# Changing a two-helix minibinder against an archaeal HxlR-type protein

The surface this binder covers is mostly helical, with a long strip of hydrophobic side chains bordered by charged ones and a short loop. It belongs to an archaeal HTH hxlR-type domain-containing protein, and the binder is a 68-residue minibinder with two helices.

Target sequence: MIYQIFLVCTITLMENECDPVYAKVDELLDLITKSKSLHILLELHLANRQLSFTELKKRVEAASTTVSRRLTELEEHALIERNTNSLRPNSASYSLTEKSMSLAPIIQSMYDWCEAN

Starting binder: GKELEKKAEAFKKKFAKEFAKVLFKEFYEEFKKSGNDNPEILKKIFKPIEERLADRLDRILEILLNKN

Co-folded model of the target and the binder:
Amino acid sequence: MIYQIFLVCTITLMENECDPVYAKVDELLDLITKSKSLHILLELHLANRQLSFTELKKRVEAASTTVSRRLTELEEHALIERNTNSLRPNSASYSLTEKSMSLAPIIQSMYDWCEAN
Amino acid sequence: GKELEKKAEAFKKKFAKEFAKVLFKEFYEEFKKSGNDNPEILKKIFKPIEERLADRLDRILEILLNKN
């Protein structure tokens, strides 16, 4: 349905037809500015491998409820993937999606620019 | 100074543009698929997206610099 809403917005350029698109944009931007969202993405980027919930919690130094909520939200927005291993069925691991693999270097470059200036 | 602040603002706008293009890539690709190559429509739709990101950019940088 986002596809149809976006298409109508592009055709009409009317505020009431484009507001749902910008609401979705705001939802995603609000997610990435919540506590630990960017940290989770960056830690997965730095590790360059799948990380378990326990490993992520340790790296981002946050409460389990915070980490769990962020992981659910990030998965819902296709920024991370939740992987289950048949050899360890009680353990889930997480990795960046292709979209987030493209985002993380940009975020790192912003950080590096601020450190250099 | 004033020259440095001007360069910092230009840098933030550039990052907001690139970040928005990647973060909302599916919107950009759908626009291209429609066969519409009118740059004014693209600008009109993506400018508010870039502004929304730019409004949050200082917070994003603060979060990143305070890493813990």

All structures and outcomes here are computed predictions, with no affinity measurements behind them. Each design was made from the best one so far, called the template, and compared with it. Changed positions are always the binder's, and the residues they touch are the target's.

## L to K at position 4

L4, early in the first helix, had no steady contact with the target. With lysine there, the modelled interface improved, and this design became the template. K4 only grazed target N117, so contacts explain little; a charged side chain may simply suit a probably exposed position.

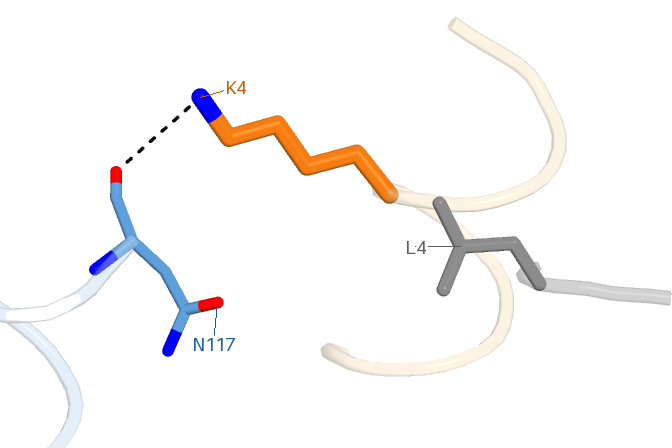
L to K at position 4 near target N117, with the old binder laid onto the new pose, the old side chain gray, the new one orange and target residues blue. Only one of the repeated predictions is pictured each time, with dashes for its possible hydrogen bonds; the discussion ignores those that don't recur across predictions.

## F to H at position 27, E to D at 30, S to F at 34

In the first helix, F27 lay against target I2, Y3, F6 and V21, E30 met Y3, and S34 brushed L7. The combination was predicted to be very harmful, leaving no reliable pose. Smaller, more polar histidine may have covered the hydrophobic patch poorly, though any of the changes could be responsible.

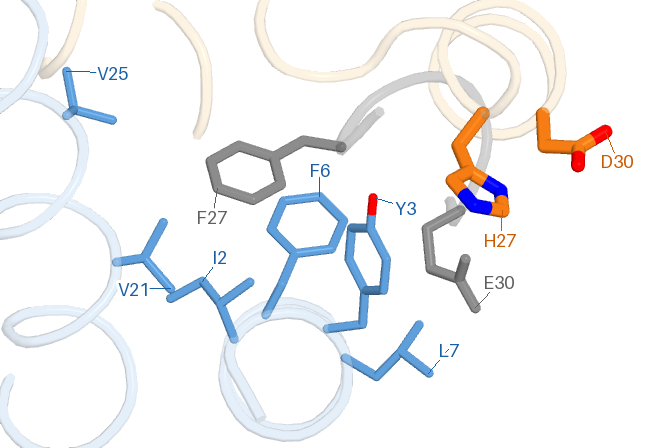
F to H at position 27 and E to D at 30, laid onto the earlier pose, near target I2, Y3, F6 and V21.

## I to S at position 41, R to G at 52, I to V at 60

Along the second helix, I41 touched target T10, R52 met Y22 and V25 and formed a salt bridge with D26, and I60 rested on T33, L38 and M110. The modelled interface deteriorated sharply, and the binder could not be placed with confidence. Every change shortened a side chain, and glycine both removed a charge and probably loosened the helix.

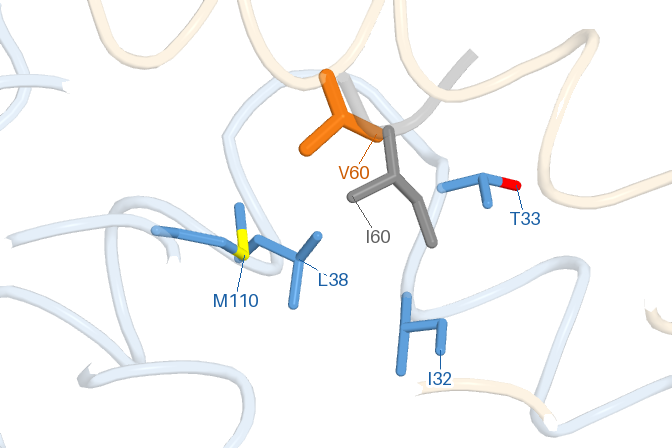
I to V at position 60, with target I32, T33, L38 and M110.

## L to E at position 23, L to Y at 64

L23 lay against target L28 and L103, its backbone hydrogen-bonded to K99, while L64 met M110, Y111 and C114. Replacing both was predicted to do great harm, and no dependable pose emerged. A charge among leucines could be costly, as could a bulky ring in a space fitted to leucine.

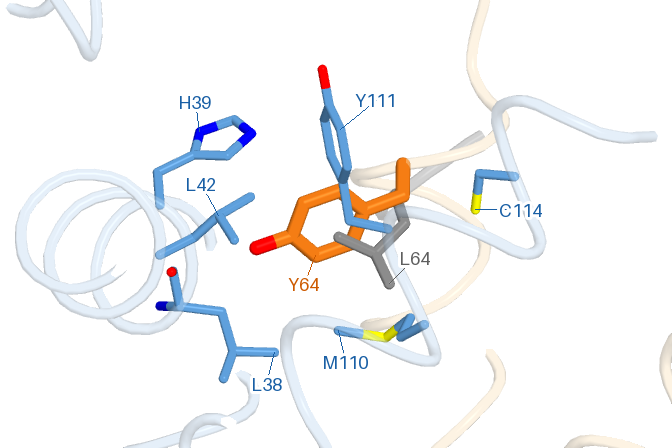
L to Y at position 64, with target L38, M110, Y111 and C114.

## E to R at position 18

E18, in the first helix, made only glancing contact with target I106. This single change made the modelled interface deteriorate severely, with no trustworthy pose. So light a contact does not explain that. Reversing the charge may have upset the lysine-rich helix itself.

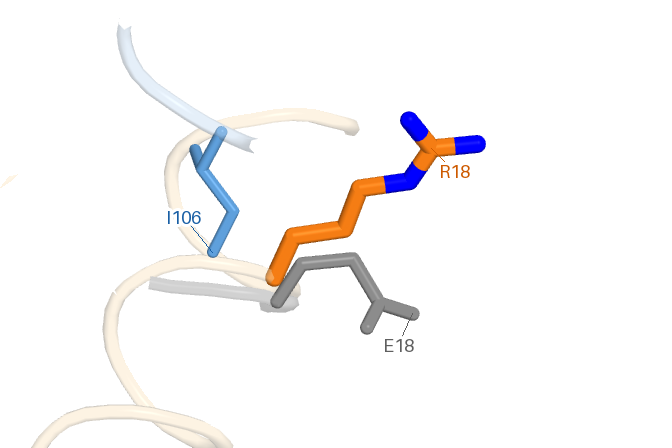
E to R at position 18, beside target I106.

## E to D at position 26, F to A at 31

Binder E26 touched target Y3 and formed a salt bridge with K99, and F31 rested on T10. The pair was predicted to be harmless but no advance, so the template stayed. Aspartate kept the salt bridge, while A31 had no steady partner, suggesting that the ring's contact was dispensable here.

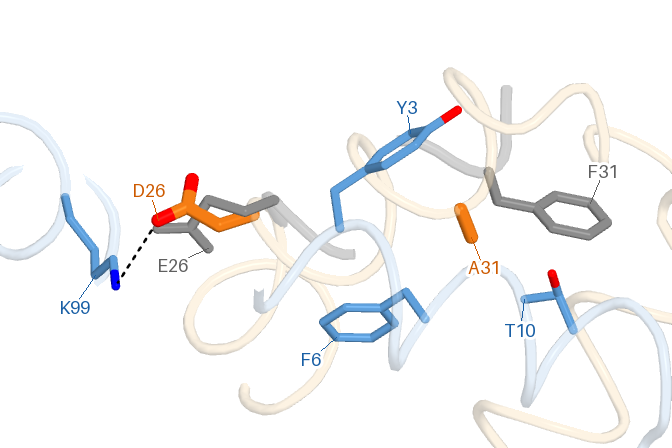
E to D at position 26 and F to A at 31, with target Y3, F6, T10 and K99.

## F to Y at position 27, I to L at 63

F27 covered target I2, Y3, F6 and V21, and I63, late in the second helix, touched T33. The modelled interface improved, and both changes entered the template. Y27 exchanged Y3 for V25, L63 stayed on T33, and binder F46 reached target F6. Tyrosine preserves a large ring and leucine favors helices, so either could have helped.

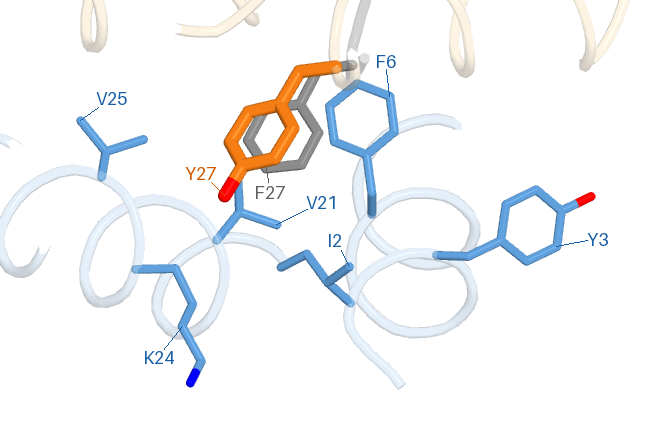
F to Y at position 27, with target I2, Y3, F6, V21, K24 and V25.

## P to V at position 48

P48 sat in the second helix against target Y22. Valine was predicted to be harmful and was not kept. It still touched Y22, but contacts shifted elsewhere: binder F24 left target V25 and L28, while binder L64 gained Y111. These shifts give no clear cause; perhaps a branched side chain fits awkwardly here.

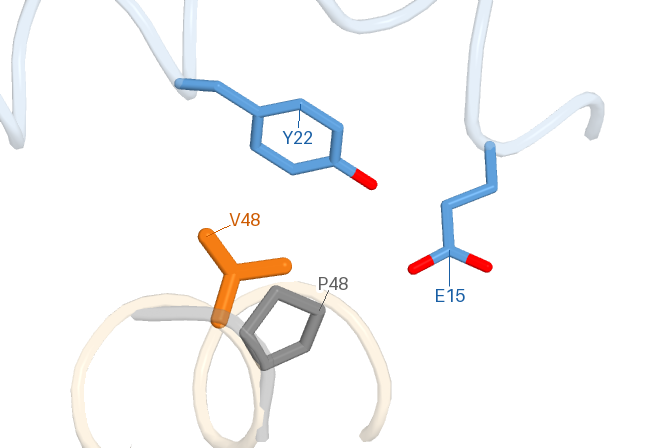
P to V at position 48, with target E15 and Y22.

## R to I at position 56, L to F at 65

In the second helix, R56 formed salt bridges with target D26 and D30 and lay across L29 and T33, while L65 touched C114. A steep deterioration of the modelled interface followed. I56 kept the packing without the salt bridges, and F65 left C114 to graze Y111. Leaving the acidic patch without this partner is a plausible cause, though not an isolated one.

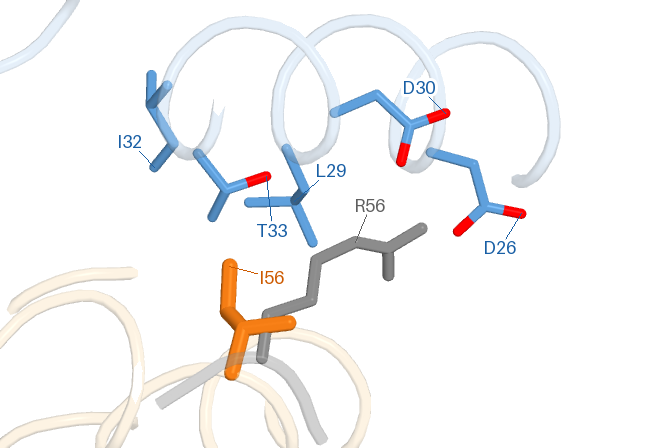
R to I at position 56, with target D26, L29, D30 and T33.

## E to R at position 30, S to N at 34, L to G at 53

Binder E30 met target Y3 and F6, S34 skimmed L7, and L53 rested on L29. Together the changes were predicted to be highly harmful, and the pose became uncertain. Glycine may have left a hole over L29 and weakened the second helix, but the charge reversal is also a suspect.

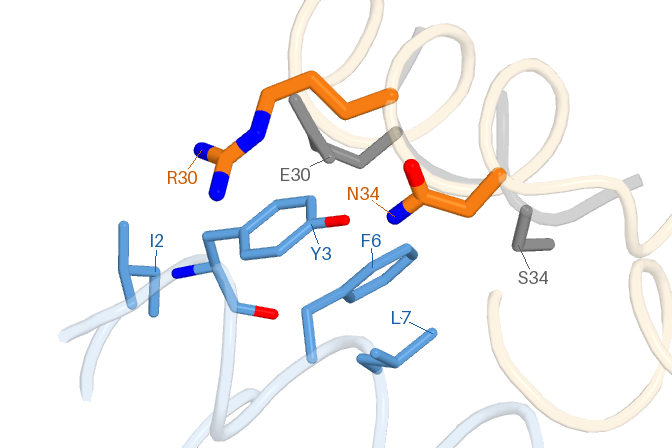
E to R at position 30 and S to N at 34, laid onto the earlier pose, near target I2, Y3, F6 and L7.

## F to Y at position 15, Y to F at 27, R to S at 52

F15 lay on target I106, S109 and M110, and Y27 on I2, F6, V21 and V25. R52 touched Y22 and V25 and paired with D26. The modelled interface deteriorated greatly. Y15 kept the same partners, F27 lost V25, and S52 offered only a hydrogen bond to target D26. Both designs lacking R52 had fared badly, hinting that its reach and charge matter.

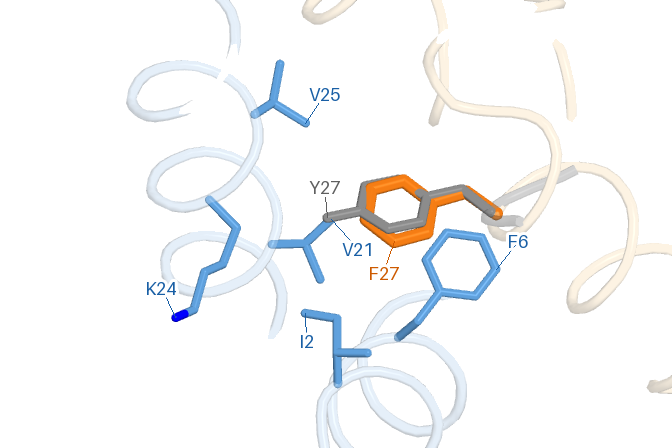
Y to F at position 27, with target I2, F6, V21, K24 and V25.

## F to L at position 24, R to I at 56

F24 covered target V25, L28 and L29, and R56 bridged to D26 and D30 while touching L29 and T33. The prediction was again of severe harm, with no credible pose. A second poor result with I56 strengthened the case for arginine, although the smaller side chain at 24 may have contributed.

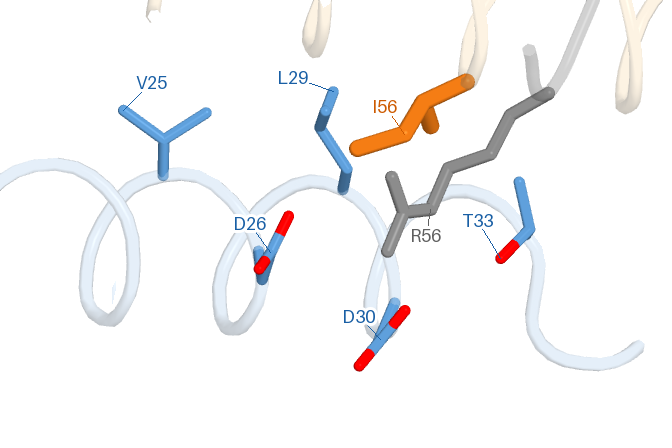
R to I at position 56, laid onto the earlier pose, with target D26, L29, D30 and T33.

## I to K at position 41, P to G at 48

I41 touched target L13, and P48 leaned on Y22. These changes were predicted to be helpful and were carried forward. K41 had no steady contact and G48 hardly met Y22, but binder Y27 gained target K24 and a hydrogen bond to K99. Less bulk at 48 may have let the helices resettle. Binder F24 again left target V25 and L28, so that loss alone probably did not explain the valine result.

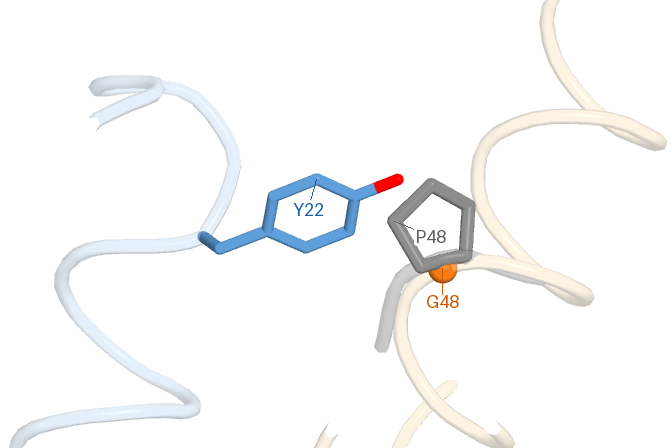
P to G at position 48, beside target Y22.

## L to V at position 63, N to Y at 68

L63 rested on target T33 and L38. The terminal N68 hydrogen-bonded to S35 and, backbone to backbone, to K36. Here the modelled interface deteriorated badly. V63 scarcely reached T33, and Y68 lay against K36 without those hydrogen bonds. Either loss could have loosened the binder's end from the target loop.

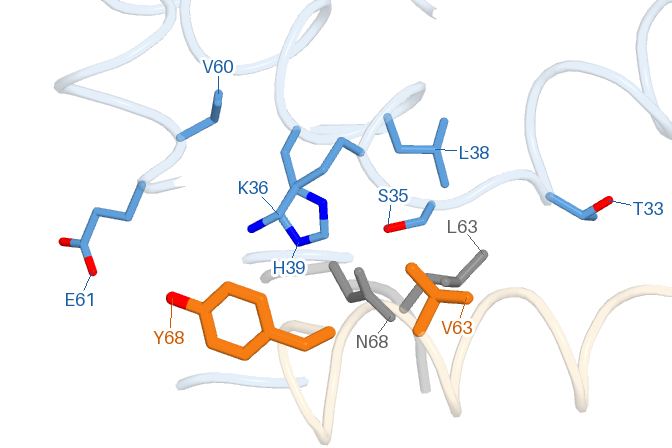
N to Y at position 68 and L to V at 63, with target T33, S35, K36 and L38.

## E to K at position 30, L to R at 53, K to G at 67

Binder E30 touched target K24, and L53 met L29. In the tail, K67 lay on H39 and Y111, its backbone hydrogen-bonded to K36 and H39. The set was predicted to be very harmful, and no convincing pose remained. Lysine may have repelled K24, arginine may have buried a charge against L29, and glycine may have slackened the tail.

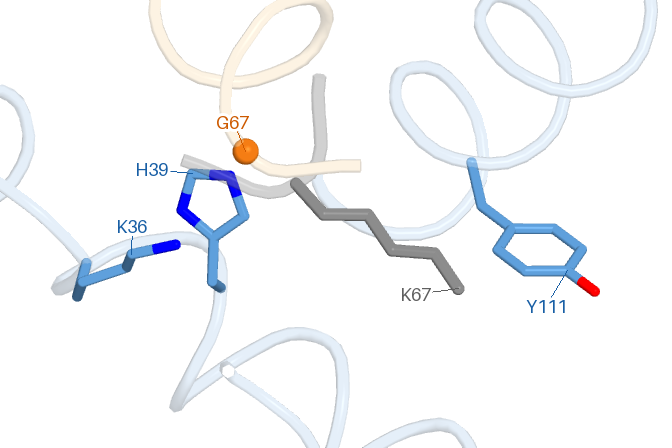
K to G at position 67, with target K36, H39 and Y111.

## V to F at position 22

V22, in the first helix, touched target S102, L103 and I106. The modelled interface held level, and the template kept valine. F22 reached K99 instead of I106, while binder F19 gained L29 but lost I106 and M110. The larger ring seems to have redistributed the packing without net benefit.

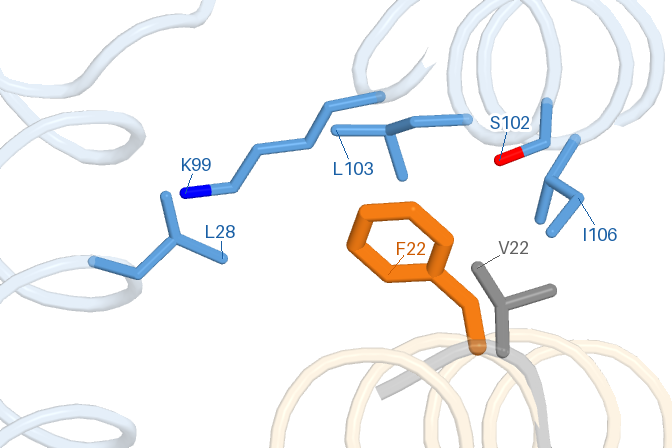
V to F at position 22, with target K99, S102, L103 and I106.

## L to W at position 23, E to D at 26, L to M at 53

L23 only skimmed target V25, L28, L29 and L103, binder E26 touched K99, and L53 met L29. Predicted harm from this trio was large. W23 pressed on V25, L28 and L103, aspartate paired with K99, and M53 stayed on L29, but binder F19 lost I32 and Y27 lost K24. Since aspartate had been tolerated earlier, crowding by tryptophan is a reasonable guess, though methionine cannot be cleared.

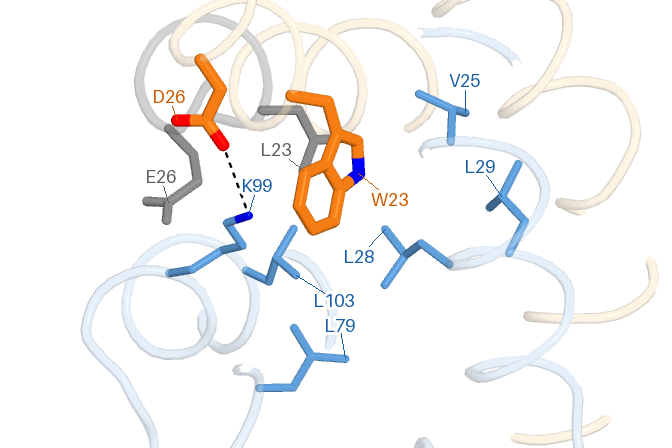
L to W at position 23 and E to D at 26, with target V25, L28, K99 and L103.

## F to M at position 11, I to V at 45, L to M at 57

F11 lay on target W113, I45 touched V21, and L57 just reached M110. The modelled interface improved, and all these changes were kept. M11 stayed on W113, V45 made a backbone hydrogen bond to Y22, and M57 settled against M110. Flexible methionine may fit this hydrophobic surface more closely, but no change can be credited alone.

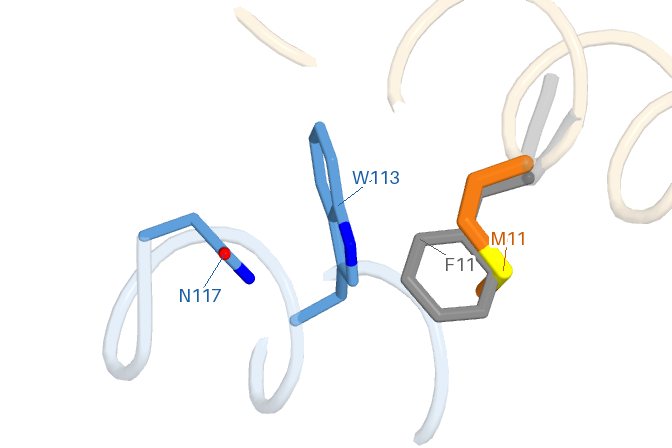
F to M at position 11, with target W113 and N117.

## What the predictions favor for this target

That last design was the best overall, with a confidently modelled interface predicted to be far better than the starting one. It carried K4, M11, Y27, K41, V45, G48, M57 and L63.

Final binder: GKEKEKKAEAMKKKFAKEFAKVLFKEYYEEFKKSGNDNPEKLKKVFKGIEERLADRMDRILELLLNKN

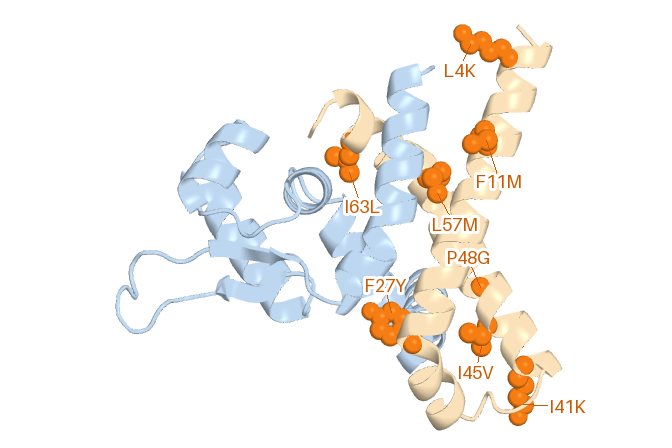
The final complex, with the target pale blue, the binder pale orange and side chains that differ from the start as orange spheres.

The predictions favor a hydrophobic face shared by both helices. Binder M11, F15 and F19 covered the stretch from target L103 to W113, while M57, I60, L61 and L64 gathered around M110. Leucines suited position 23 against target L28, position 53 against L29, and position 63 against T33 and L38.

Around that face, the better models had arginines at 52 and 56 opposite target D26 and D30, and a tyrosine at 27 that could both pack and hydrogen-bond to K99. They retained E18 and E30, had little bulk at 48, and held the target loop with K67 and N68.

Most changes came in groups, so these preferences are largely inferences. The predictions argue against removing the arginines, reversing the charge at 18 or 30, putting valine at 48, or placing charges, glycine or much bulkier rings at the leucine positions.